# Mutating a minibinder against a YwqK family antitoxin

The starting design is a helical, 70-residue minibinder that lies across the β-strands of a YwqK family antitoxin from Flavobacteriales. All structures and outcomes here are computed, not measured.

Target: MSQLKKLFLVLIAFTLFQWMVKCNSLEKSNSESLTTTKNCHCNDLIYDDLYNHFYIDDRTLPYSGICYEKYKSGKIKLTKEFLNGKLHGDMLRYREDSSKISLVEFEDNFIDGRALFYDIKGNDSVVQYFKKGKLVSKGHQ

Starting binder: MSKKKKKLVKEIKKAVKKEMKKMKKKGKGALTIQELFPVVMSYLSAVGYYGNPEVIDIALDIIVEVVAKQ

The binder's second helix covers a hydrophobic patch formed by target Ile111, Phe117 and Phe130. Its third helix runs from target Tyr47 to Ile101, with binder Asp57 forming salt bridges to target Lys80 and Arg93. Each mutant is made from, and compared with, the current lead, initially this design.

## F37K and E54K

Binder Phe37 sits on the hydrophobic patch, and Glu54 against target Tyr47. Do two lysines weaken or strengthen the modelled association?

Prediction: They weaken it greatly. No reliable pose emerges, plausibly because the patch cannot offset a buried charge.

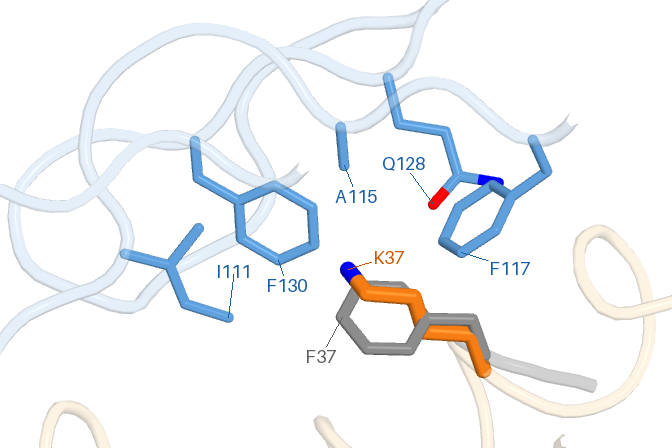
F37K overlaid on the earlier pose near target Ile111, Phe117 and Phe130, with the old side chain gray, the new orange and target residues blue. Only one of the repeated predictions is pictured each time, with dashes for its possible hydrogen bonds; some don't hold up in repeat predictions, and the text doesn't count them.

## I33V and F37E

Binder Ile33 and Phe37 share target Phe117. Does this pair sacrifice predicted binding strength?

Prediction: Yes, severely. The binder's placement becomes uncertain. Glutamate probably suits the nonpolar surface poorly, though the shorter valine may contribute.

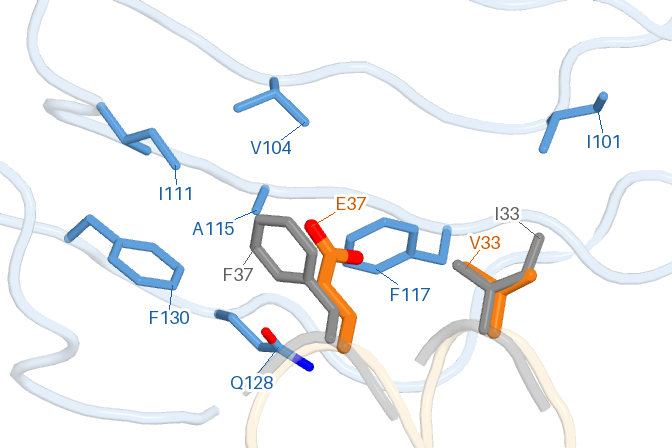
F37E and I33V overlaid on the earlier pose near target Ile111, Phe117 and Phe130.

## F37D and G51L

Binder Phe37 covers the patch, while loop residue Gly51 grazes target Asn109 and Phe110. Would these mutations hurt the modelled grip?

Prediction: Yes, they would weaken it. The binder shifts, with Asp37 contacting target Phe117 and pairing with Arg93. Leu51 meets target Ile111, Phe130 and Gly133 and gains backbone hydrogen bonds, perhaps partly replacing the lost ring.

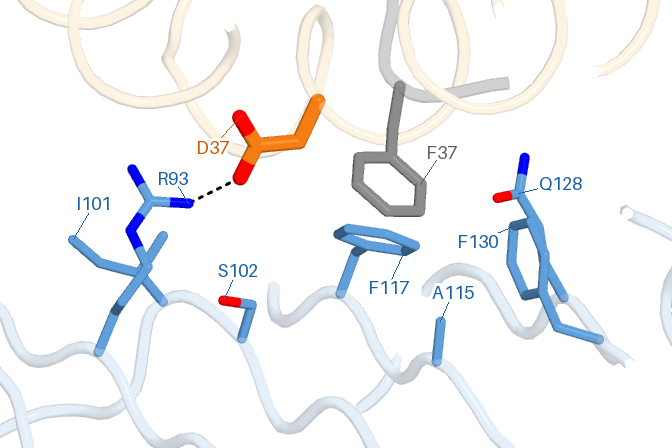
F37D near target Arg93 and Phe117.

## F37I and N52T

Binder Phe37 spans three hydrophobic side chains, and Asn52 brushes target Tyr47. Is the predicted association weaker or stronger?

Prediction: Much weaker. In a shifted pose, Ile37 keeps only target Phe117, and Thr52 meets Phe110. Hydrophobicity alone may not replace a broad aromatic ring.

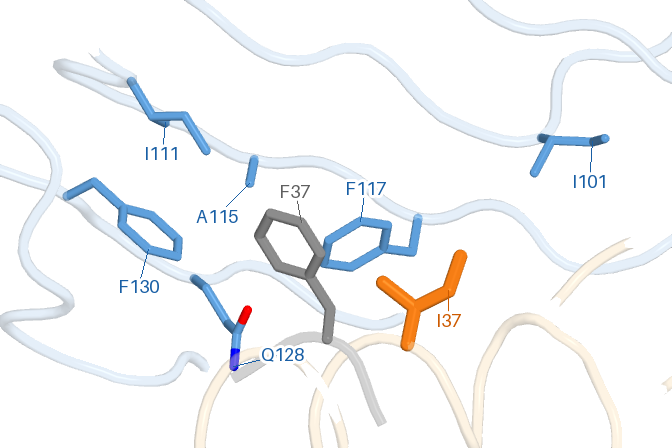
F37I near target Ile111, Phe117 and Phe130.

## E54D and L60I

Binder Glu54 rests on target Tyr47, and Leu60 on Arg93. Do these conservative mutations cost predicted strength?

Prediction: Yes, a great deal. Asp54 leaves target Tyr47 and only skims Lys80. Ile60 keeps target Arg93, but binder Phe37 loses Ile111. Shorter reach and altered branching could both disturb the fit.

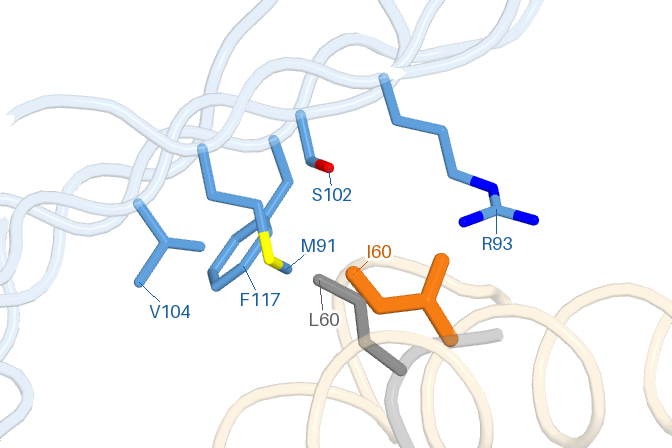
L60I near target Met91 and Arg93.

## K26E and E54V

Binder Lys26, in the first helix, has no lasting target contact, while Glu54 touches target Tyr47. Would this mutant loosen the computed grip?

Prediction: No, it would improve it, and both mutations enter the current lead. Val54 contacts target Tyr47 and Phe54, and binder Phe37 adds Val104. Glu26 stays off the interface, so nonpolar packing against the aromatics is the likelier, though untested, explanation.

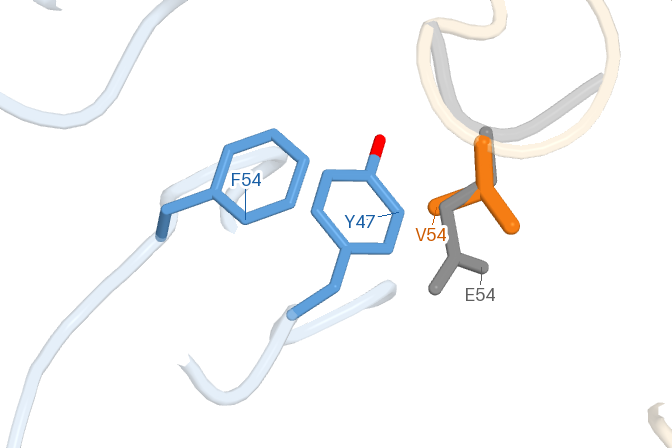
E54V beside target Tyr47 and Phe54.

## P38T and V64M

Binder Pro38 lies against target Gln128, and Val64 against Ile101. Does the modelled association weaken or strengthen?

Prediction: It weakens sharply. Thr38 hydrogen-bonds to target Gln128 and Met64 adds Arg93, but binder Gln34 loses its hydrogen bonds to Val126 and Gln128. Proline's rigidity may help position the second helix.

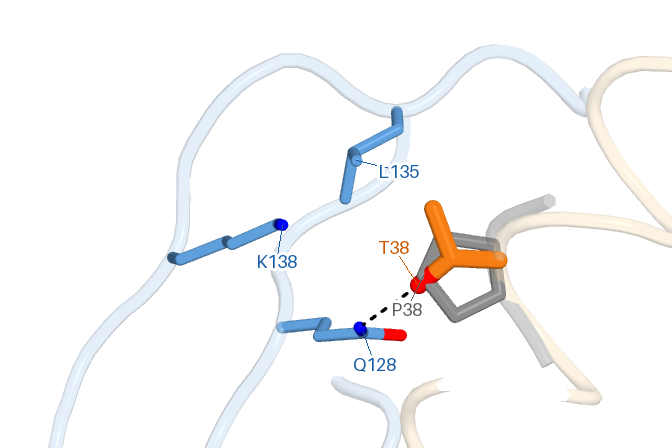
P38T near target Gln128, Leu135 and Lys138.

## F37R and L60F

In the current lead, binder Phe37 covers the patch plus target Val104 and Ala115, and Leu60 touches Arg93. Is predicted strength sacrificed?

Prediction: Yes, heavily. No dependable pose is found. Charge on the patch is again suspect, and Phe60 may add crowding.

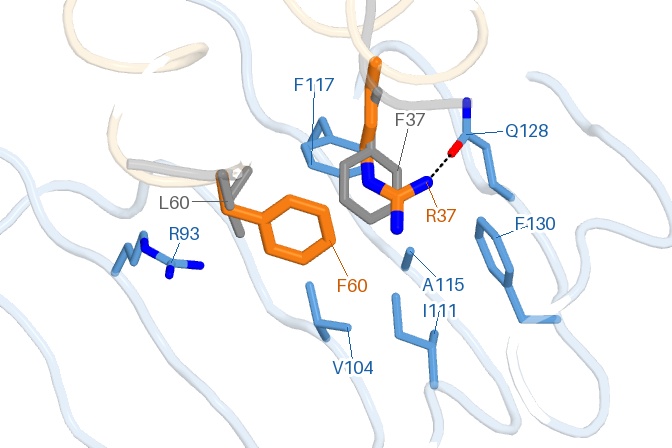
F37R and L60F overlaid on the earlier pose near target Arg93, Ile111 and Phe117.

## Q34L and V64M

Binder Gln34 touches target Phe117 and hydrogen-bonds to Val126 and Gln128, while Val64 meets Ile101. Would larger hydrophobic surfaces here hurt the modelled grip?

Prediction: Yes, badly. Leu34 contacts target Phe117 and Val126 without either hydrogen bond, and Met64 keeps Ile101. Binder Asp57 loses packing against target Lys80 and Met91, suggesting that the disturbance spreads.

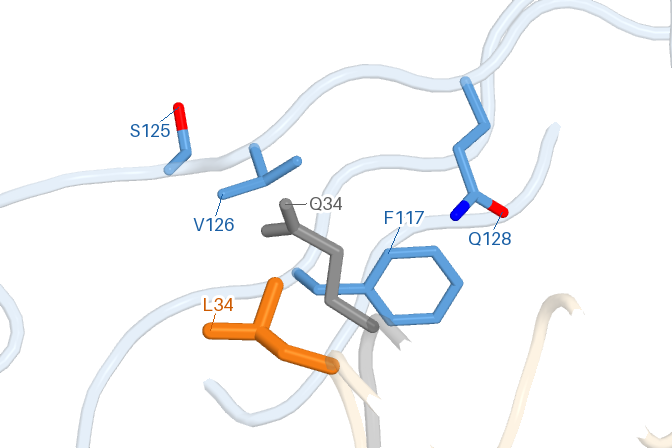
Q34L near target Phe117, Val126 and Gln128.

## Q34R and P53N

Binder Gln34 lies by target Phe117 and Val126, and Pro53 nestles among Tyr47, Phe54, Leu87 and Asn109. Does this mutant weaken or strengthen predicted binding?

Prediction: It weakens it. Arg34 keeps its packing and adds target Ser125. Asn53 gains a backbone hydrogen bond to target Asn109 but loses Tyr47, so this largely nonpolar pocket may prefer proline.

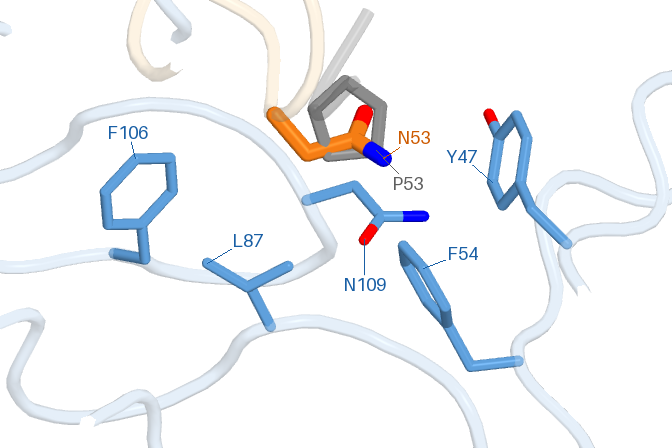
P53N among target Tyr47, Phe54, Leu87 and Asn109.

## P38K and I56V

Binder Pro38 touches target Gln128, and Ile56 contacts Phe106 and Ile111. Does the pair give up computed strength?

Prediction: Yes, by a wide margin. Lys38 moves to target Leu135, close to Lys138, where like charges may repel. Val56 keeps both partners but offers less bulk.

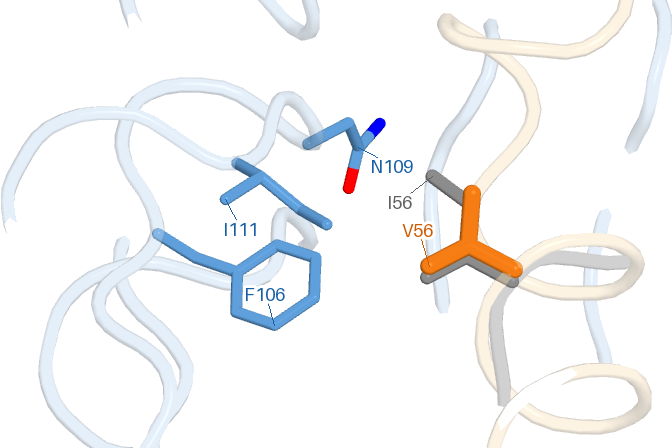
I56V beside target Phe106 and Ile111.

## P38L and Y50P

Binder Pro38 meets target Gln128. Tyr50 lies along target Phe110 and Lys132 to Lys134, hydrogen-bonding to the Lys132 backbone. Would the modelled grip suffer?

Prediction: Yes, greatly. Leu38 touches target Gln128 and Leu135, but Pro50 only skims Gly133. Removing one proline and introducing another may distort both helix and loop.

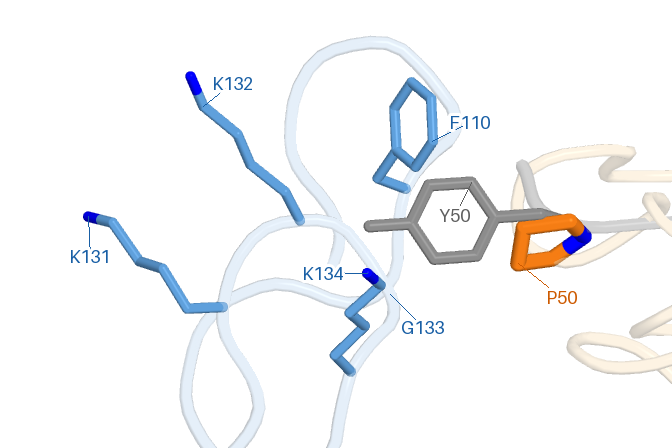
Y50P near target Phe110, Lys132 and Gly133.

## Q34I and P38D

Binder Gln34 and Pro38 both contact target Gln128. Is the computed association weakened or strengthened?

Prediction: It is greatly weakened. Ile34 contacts target Phe117 and Val126, and Asp38 forms a salt bridge with Lys138. Binder Phe37, however, loses target Val104 and Ile111, packing that probably matters more than the new charge pair.

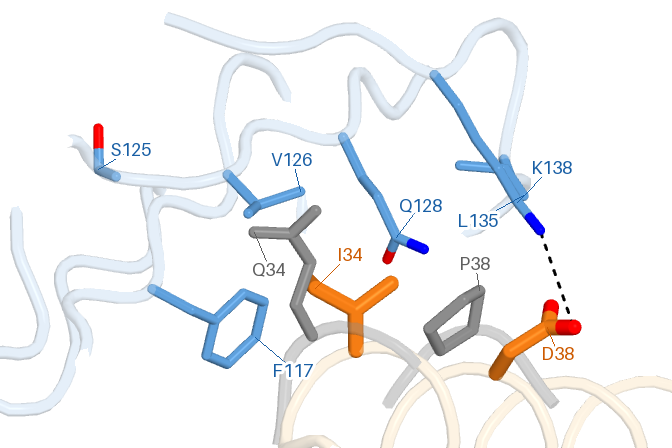
Q34I and P38D near target Phe117, Val126, Gln128 and Lys138.

## P38H and D61Q

Binder Pro38 rests on target Gln128, while Asp61 hardly reaches Arg93. Does this mutant sacrifice predicted strength?

Prediction: Yes, substantially. His38 moves to target Leu135, and binder Gln34 loses Phe117. Gln61 stays marginal, making the lost proline the likelier cause.

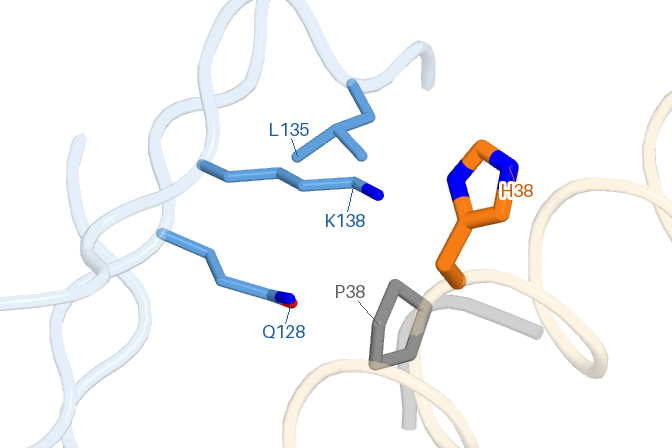
P38H near target Gln128, Leu135 and Lys138.

## Q34A and Y50T

Binder Gln34 and Tyr50 hydrogen-bond to the backbones of target Val126 and Lys132, respectively. Would smaller side chains hurt the modelled grip?

Prediction: No, they would improve it, and both join the current lead. Ala34 keeps target Phe117 and its own backbone hydrogen bond to Gln128, while Thr50 keeps Phe110 and Gly133. The Val126 and Lys132 bonds appear dispensable. Fewer contacts do not explain the gain, though helix-friendly alanine may help.

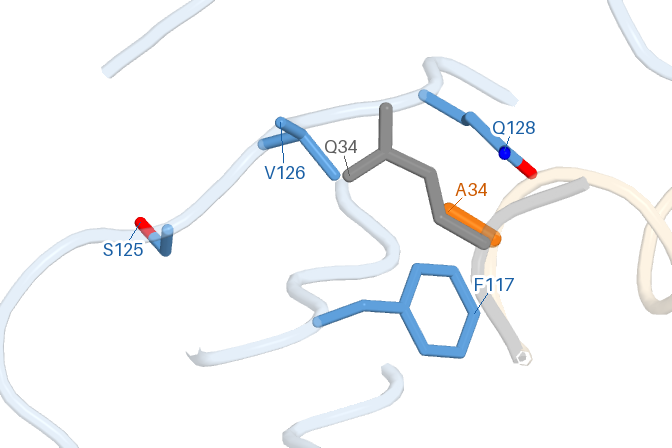
Q34A near target Phe117, Val126 and Gln128.

## I33P and G48K

Binder Ile33 touches target Phe117, and loop residue Gly48 has no stable partner. Does predicted binding weaken or strengthen?

Prediction: It weakens. Pro33 keeps target Phe117 and Lys48 makes no lasting contact, but binder Asp57 loses packing against Lys80 and Met91. Either mutation could constrain the backbone unfavorably.

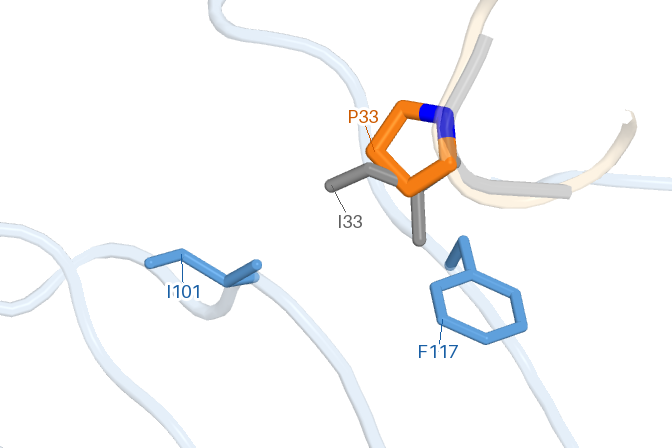
I33P near target Ile101 and Phe117.

## I33P and V39I

Binder Ile33 rests on target Phe117, while Val39 is off the interface. Is computed strength sacrificed?

Prediction: Yes, it is. Pro33 retains target Phe117, and Ile39 gains no partner. The contacts offer no clear cause, but two losses sharing I33P implicate the proline.

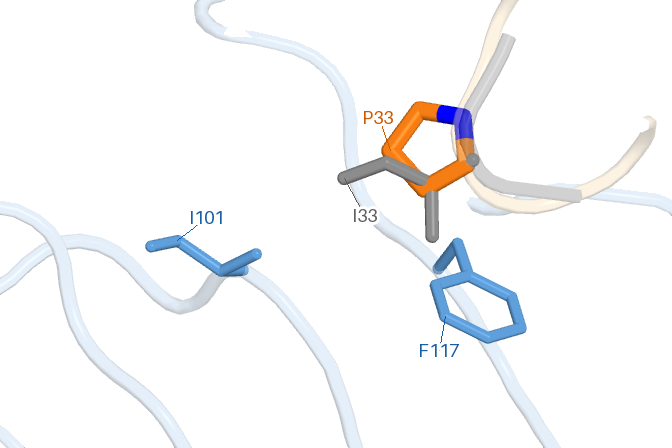
I33P beside target Phe117 and Ile101.

## What this target wants

The best design carries K26E, Q34A, Y50T and E54V and is predicted to bind far better than the start. Its confidently modelled interface also includes a salt bridge from binder Lys4 to target Asp49.

Final binder: MSKKKKKLVKEIKKAVKKEMKKMKKEGKGALTIAELFPVVMSYLSAVGYTGNPVVIDIALDIIVEVVAKQ

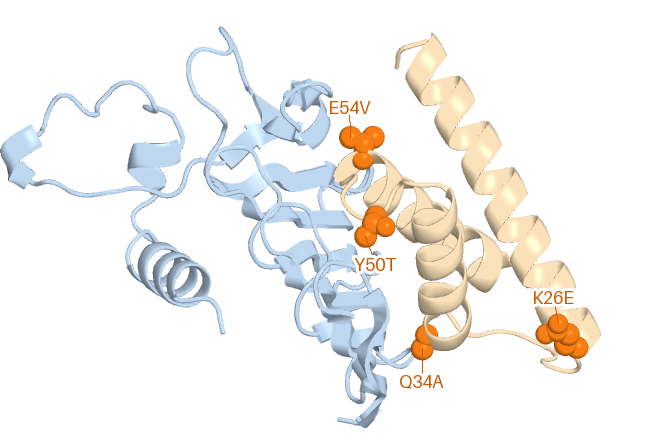
The final complex, with the target pale blue, the binder pale orange and the mutated side chains as orange spheres.

Because mutations come in pairs, preferences at single positions are inferences. The predictions favor a broad aromatic, binder Phe37, on target Val104, Ile111, Phe117 and Phe130, supported by the binder's hydrophobic Ile33, Met41 and Ile56. They favor rigid Pro38 against target Gln128, and compact, nonpolar Pro53 and Val54 against target Tyr47 and Phe54. Small side chains suffice at binder positions 34 and 50. Binder Asp57, never mutated, supplies a negative charge for target Lys80 and Arg93, with Leu60 and Val64 packing farther along the helix.

The predictions disfavor charge at binder positions 37 and 54, every tested replacement of Pro38, proline at 33 or 50, and methionine at 64. A new hydrogen bond or salt bridge is not expected to repay disrupted hydrophobic packing.